The target is a YCII-related domain-containing protein from Mycobacteriaceae, possibly just one domain of it: MTATDARKELAETGHPGGPIYFACFTRRGNTSLADIERAFPPHKQWIADQEAAGRIVVAGPFLADDLTWDGDGLIVFRLDSAADARRLADQDPMHVQGLRTFEIVPWQLNEGFFRVGLTFSNGAFKFA

The binder is a nanobody of 123 residues, and it starts as: QVQLQESGGGLVQAGDSLRLSCAASGRTDNIDSMGWFRQAPGKEREFVAASLWVNLVDDSVKGRFTISRNNAKNTVYLQMNSLKPEDTAVYYCVAKVDTSDDDSDDYEYEDYWGQGTQVTVSS

Predicted complex (target, then binder):
């Protein structure tokens, strides 16, 4: 079942909810942080490409309690199915090289907000 | 175009602390990250820690070493606590500089290395 079909069914019951995304939980496991650091530039390039194409809603690292990064992260995909999300996640250089493993979990965004500031004189965009 | 000046190495006893500093000068406005590698005699150079948009500390020194960065001074610090003889090495500062072309969609980076500072931990 696609995200579009699921939301259509929910709308027919009078309970549509927000958009359905596919959360990619990606974990380093036993791979060295040196290998993660070395692979980060091509991973950053791949992330930027997917974001520009509109396939990533948000992404970021999970941090330890001391706010250091242990190589784990979350990538939330805007795609129609878990199968599409797994196919895209397989292309991440971190996953291609076996440096991280991942799990795809459908996720529905029902609550939250963003505030956006636009400046009159230069047209700059920022989250407020 | 980037010069790195390391300081803070020396001879200490096991259990002691030491703080390394690395100041970058020159064309520093494109520095993406700064970090530390180390090389013990007869071993390959190994990653210790890096400060980019977030801090990374290698598993082998996590809990004992911390990295911090002062962007206004273009300086990175490595605080080394509970030092062990196994930490004996030459410690190298590295800066990763963004050399990407304005017309390119691809990221390009160049690494600049310090000359290294010796840390020796006796038992």
């Amino acid at each position: 079942m696609t995200a579009t079909d699921a939301r259509k069914e929910l709308a027919e019951t009078g309970h549509p909810g927000g958009p359905i995304y596919f959360a990619c939980f990606t974990r380093r496991g036993n791979t060295s942080l040196a290998d993660i650091e070395r692979a980060f530039p091509p991973h950053k390039q791949w992330i930027a490409d997917q974001e520009a194409a509109g396939r990533i809603v948000v992404a970021g690292p999970f941090l330890a309690d001391d706010l250091t990064w242990d190589g784990d992260g979350l990538i939330v995909f805007r795609l129609d199915s878990a199968a599409d999300a797994r196919r895209l996640a397989d292309q991440d250089p971190m996953h291609v090289q076996g440096l991280r493993t991942f799990e795809i979990v459908p996720w529905q965004l029902n609550e939250g907000f963003f505030r956006v500031g636009l400046t009159f004189s230069n047209g700059a965009f920022k989250f407020a | 175009q980037v010069q790195l000046q390391e300081s803070g190495g020396g001879l200490v006893q096991a259990g002691d602390s030491l703080r390394l500093s690395c100041a970058a000068s020159g064309r520093t406005d494109n520095i993406d990250s700064m970090g530390w590698f180390r090389q013990a005699p007869g071993k390959e150079r190994e990653f210790v820690a890096a400060s980019l948009w977030v801090n990374l500390v290698d598993d082998s020194v996590k809990g004992r070493f911390t990295i911090s960065r002062n962007n206004a001074k273009n300086t990175v610090y490595l605080q080394m606590n509970s030092l062990k003889p196994e930490d004996t090495a030459v410690y190298y500062c590295v800066a990763k500089v963004d050399t990407s072309d304005d017309d390119s969609d691809d990221y390009e980076y160049e690494d600049y290395w310090g000359q290294g500072t010796q840390v020796t931990v006796s038992s």

We number each chain sequentially, without an antibody numbering scheme. The site is a helical stretch of the target, running from L33 past E37, F40 and K44, together with P61 on a strand and loop residues including R28, W69 and D70. The nanobody's CDR2 lies against the hydrophobic patch of F40, P61 and W69, while its CDR3 meets P41, K44 and Q45. Salt bridges join binder D32, D59 and K62 to target K44, R28 and D70, respectively.

Every structure and effect you will meet here comes from computation, not from experiment.

## Binder positions 32 and 105

The variant with D32→T and D105→S brings no predicted gain and no loss. In CDR1, threonine gives up the salt bridge to target K44. In CDR3, serine only grazes target Q45, where aspartate made a backbone hydrogen bond. Both contacts seem dispensable here, and the starting design remains the running best.

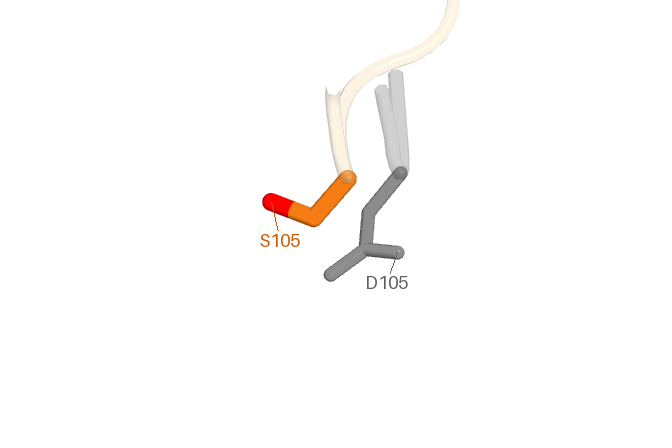
Here is D105→S, with no target residue near enough to draw; in these close-ups old side chains are gray, new ones orange and target residues blue. Here and below, any dashes link polar atoms that lie close in one sampled model; some don't hold up in repeat predictions, and the text doesn't count them.

## Binder positions 56 and 96

Next come L56→I and K96→R, and predicted binding improves. In CDR2, leucine rested against target W69 alone, whereas isoleucine also reaches L33 and E37. In CDR3, lysine hardly met target E37, but arginine, with its broad charged tip, forms a salt bridge to it and leans on P41. This variant cannot divide the credit, and both replacements enter the running best.

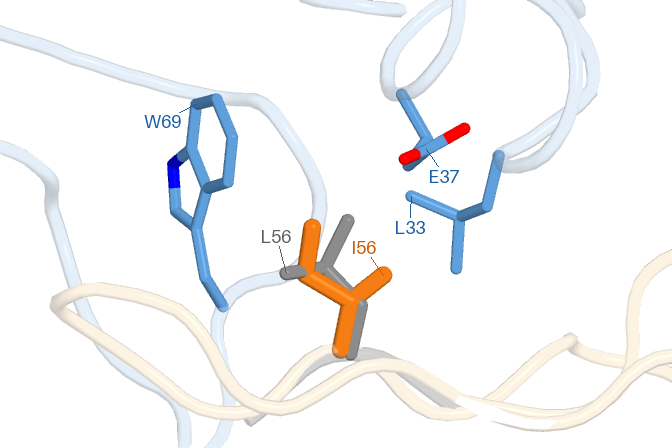
We see L56→I with target L33, E37 and W69.

## Binder position 106

D106→T makes predicted binding essentially no different. Either side chain at this CDR3 position merely brushes target Q45, so there is probably little at stake. Elsewhere, binder V54 picks up target T68 while binder I56 lets go of E37. We keep the aspartate.

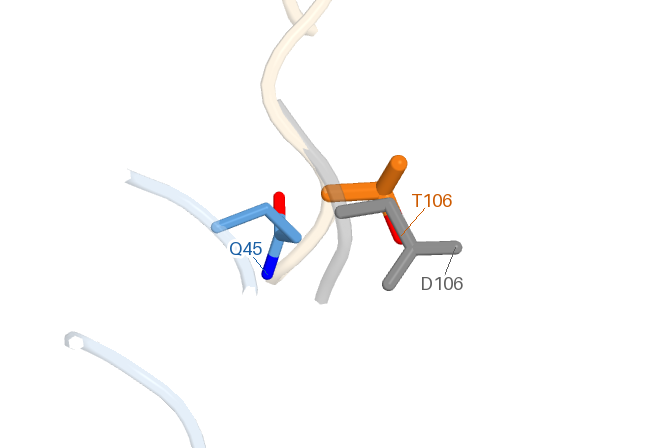
This is D106→T beside target Q45.

## Binder position 54

The V54→L variant is predicted to bind worse, and we drop it. Valine sits in CDR2 against target W69. With leucine, the complex cannot be placed reliably, so we have no new contacts to read. Perhaps the longer side chain does not fit.

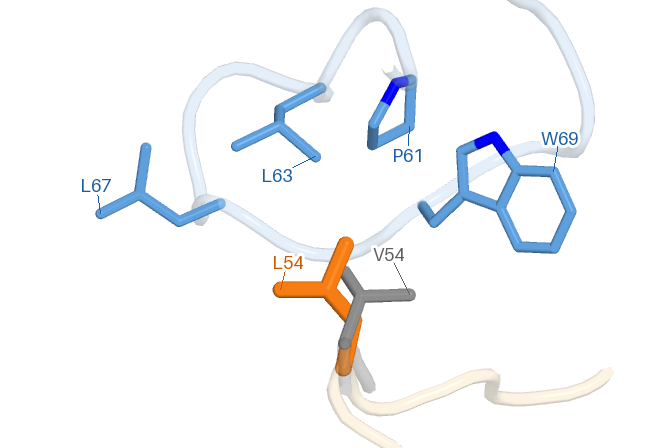
V54→L appears among target P61, L63, L67 and W69.

## Binder position 53

With W53→E, predicted binding improves. Tryptophan in CDR2 covered target F40, P61 and W69, and glutamate keeps only F40, while neighbouring binder V54 takes over P61. Trading a large ring for a charge looks costly, and these contacts do not fully explain the gain. The ring may have crowded the loop, or the acid may suit nearby target K44. E53 joins the running best.

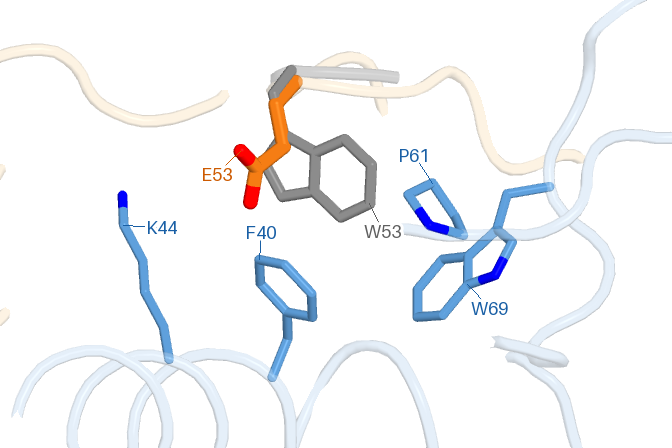
W53→E is shown with target F40, K44, P61 and W69.

## Binder position 107

Y107→E makes predicted binding weaker. This CDR3 tyrosine lay along target K44, Q45 and A48, with a backbone hydrogen bond to Q45. Glutamate retains only packing against Q45, and binder V54 loses target P61. The ring's broad surface seems more useful here than a negative charge, so tyrosine stays.

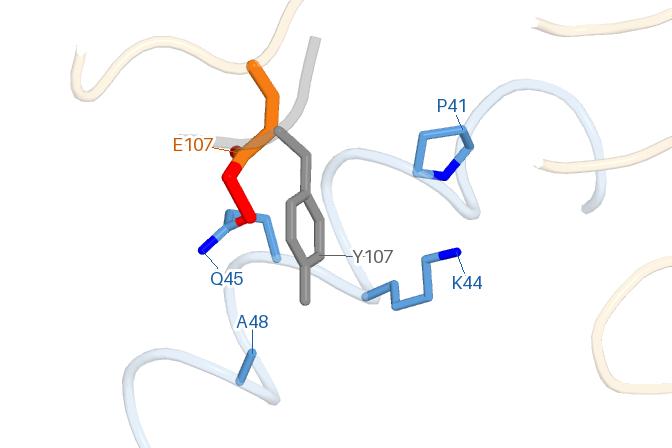
Y107→E sits alongside target P41, K44, Q45 and A48.

## Binder positions 56 and 58

The variant with I56→T and D58→K is predicted to bind far worse, and we discard it. Isoleucine bridged target L33, E37 and W69, while aspartate, also in CDR2, skimmed L33 and A34. No trustworthy arrangement emerges for the variant. It makes a hydrophobic contact polar and reverses a charge, and either could be responsible.

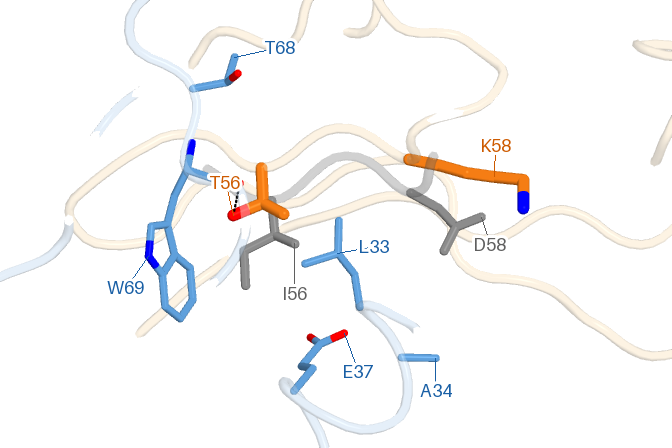
I56→T and D58→K are drawn with target L33, A34, E37, T68 and W69.

## Binder position 50

We turn to A50→L in CDR2, and predicted binding worsens. Leucine presses against target E37, which alanine scarcely reached. But three binder residues lose target partners: E53 loses F40, I56 loses E37 and R96 loses P41. The extra bulk may wedge the surfaces apart, and we keep alanine.

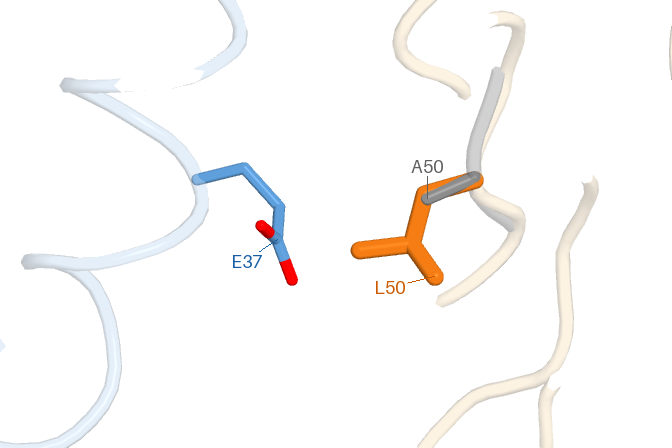
Here A50→L faces target E37.

## Binder position 58

D58→Q makes predicted binding much weaker. Like aspartate, glutamine is only just in touch with target L33 and A34, though binder V54 shifts from target P61 to L63. The contacts hardly explain so large a loss. Aspartate may support the loop's shape, or its charge may matter, and either would fit the earlier lysine variant too. D58 stays.

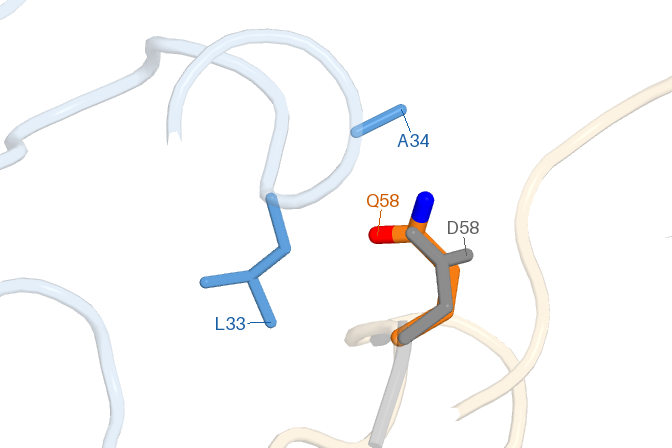
This view shows D58→Q near target L33 and A34.

## Binder positions 54 and 105

The variant with V54→L and D105→A is predicted to bind far worse, and is set aside. Valine touched target P61 and W69, and aspartate made its backbone hydrogen bond to Q45. Again we get no dependable model of the complex. Leucine is a suspect, having done harm on its own, but we cannot clear the alanine.

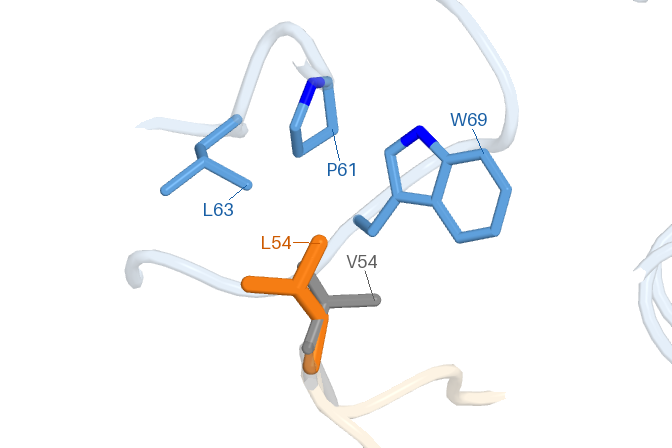
V54→L is seen with target P61, L63 and W69.

## Binder positions 55 and 106

Now we take N55→H and D106→Y, and predicted binding worsens. Histidine in CDR2 preserves the hydrogen bond to target W69, which runs from backbone to backbone. Tyrosine in CDR3 settles against target Q45, which aspartate only brushed. These contacts do not account for the loss or tell us which replacement causes it, and neither is kept.

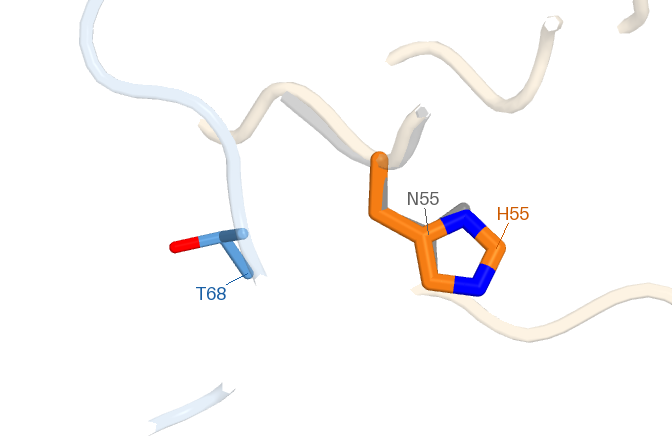
N55→H is pictured next to target T68.

## Binder position 56

I56→L makes predicted binding weaker. Leucine holds target E37 and W69 but misses L33, and binder V54 gains target L63. The two side chains are isomers, so shape is the likely difference: branching close to the backbone may let isoleucine span all three partners. Isoleucine stays, and we now have evidence that it contributed to the earlier paired gain.

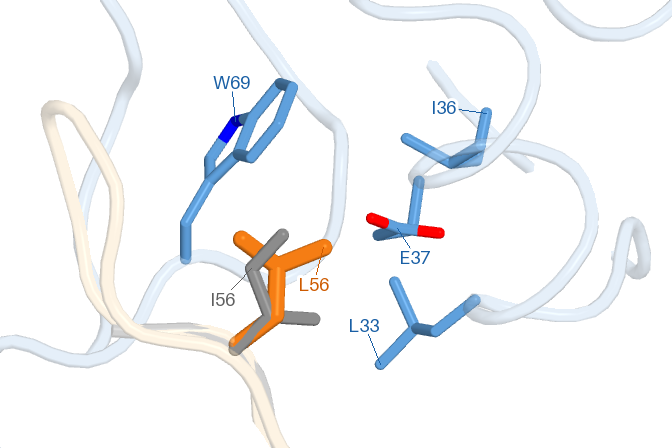
I56→L lies among target L33, I36, E37 and W69.

## Binder position 54

The V54→R variant is predicted to bind far worse, and we drop it. Arginine leaves target P61 and W69 for L63, and binder E53 loses target F40. A long, charged side chain seems ill suited to this hydrophobic patch. Together with the leucine result, this suggests room only for something compact.

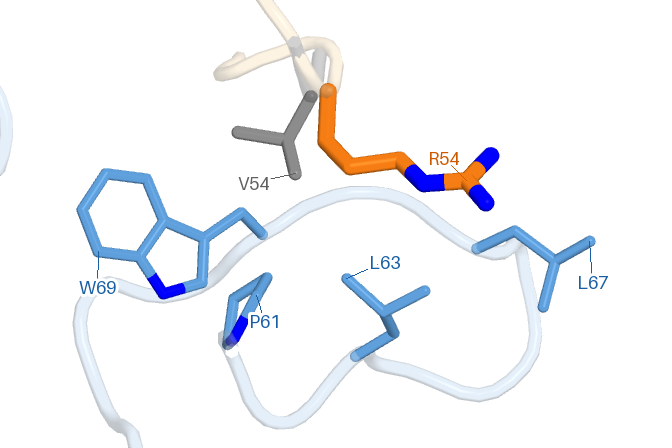
V54→R is displayed with target P61, L63, L67 and W69.

## Binder position 52

With L52→Y in CDR2, predicted binding improves. Leucine touched only target F40. Tyrosine lies against E37, F40 and P41, and hydrogen-bonds to both the side chain and the backbone of E37. Binder V54 also gains target F40, and binder Y107 gains target P42. A ring tipped with a hydroxyl seems to suit this partly hydrophobic, partly polar surface, and Y52 enters the running best.

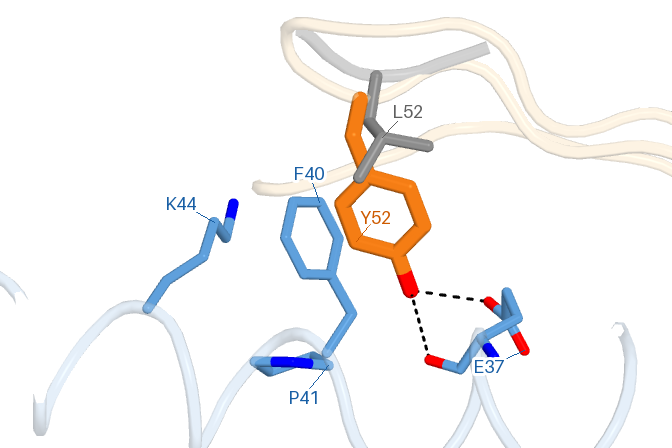
L52→Y appears with target E37, F40, P41 and K44.

## Binder positions 32 and 52

D32→S with Y52→L makes predicted binding much weaker. Serine abandons the salt bridge to target K44. Leucine keeps only target F40, losing P41 and the hydrogen bonds to E37, and binder V54 slips off F40. Undoing the tyrosine probably explains part of the fall, particularly as an earlier variant tolerated losing that salt bridge, but serine may add to it. We keep neither.

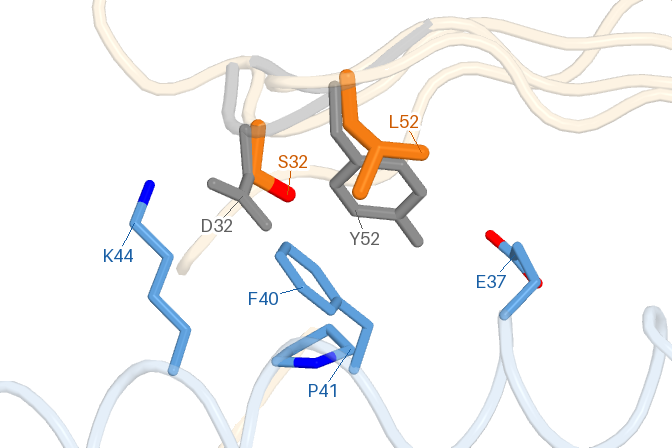
Y52→L, from the variant that also carries D32→S, is shown with target E37, F40, P41 and K44.

## The design and its target

The overall best carries L52→Y, W53→E, L56→I and K96→R. It is predicted to bind far better than the start, and its modelled interface is confident.

Its sequence is: QVQLQESGGGLVQAGDSLRLSCAASGRTDNIDSMGWFRQAPGKEREFVAASYEVNIVDDSVKGRFTISRNNAKNTVYLQMNSLKPEDTAVYYCVARVDTSDDDSDDYEYEDYWGQGTQVTVSS

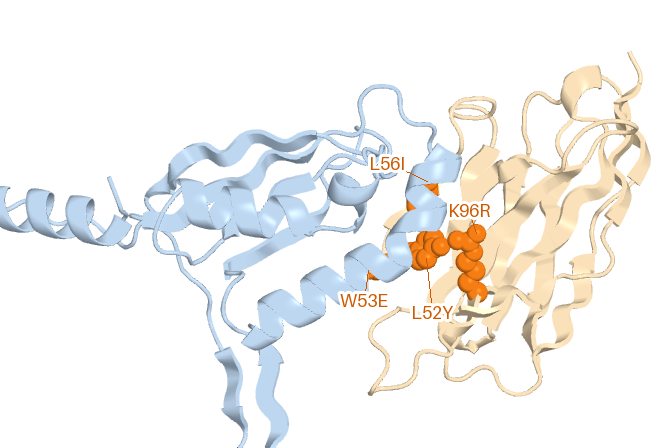
The whole final complex shows the target in pale blue, the binder in pale orange and the side chains that differ from the start as orange spheres.

So what does this target want? The predictions favor a binder that surrounds target E37, with a hydrogen-bonding aromatic at binder 52, arginine at 96 for a salt bridge, and a small residue at 50. For the target's hydrophobic surfaces they favor compact, branched side chains: valine at 54 against F40, P61 and W69, and isoleucine at 56 against L33, E37 and W69. At binder 53 they prefer glutamate to tryptophan, and in the final model it forms a salt bridge with target K44. At 107 they favor tyrosine, which ends up against target P42 and Q45 and hydrogen-bonded to D49.

The final model also retains binder F47 against the target helix, the backbone bond from binder N55 to target W69, and the salt bridges of binder D32, D59 and K62, though no variant tests these in isolation. The predictions argue against extra bulk at binder 50 or 54, a positive charge at 54, leucine at 56, an acid at 107, and giving up aspartate at 58, however little of the target it touches.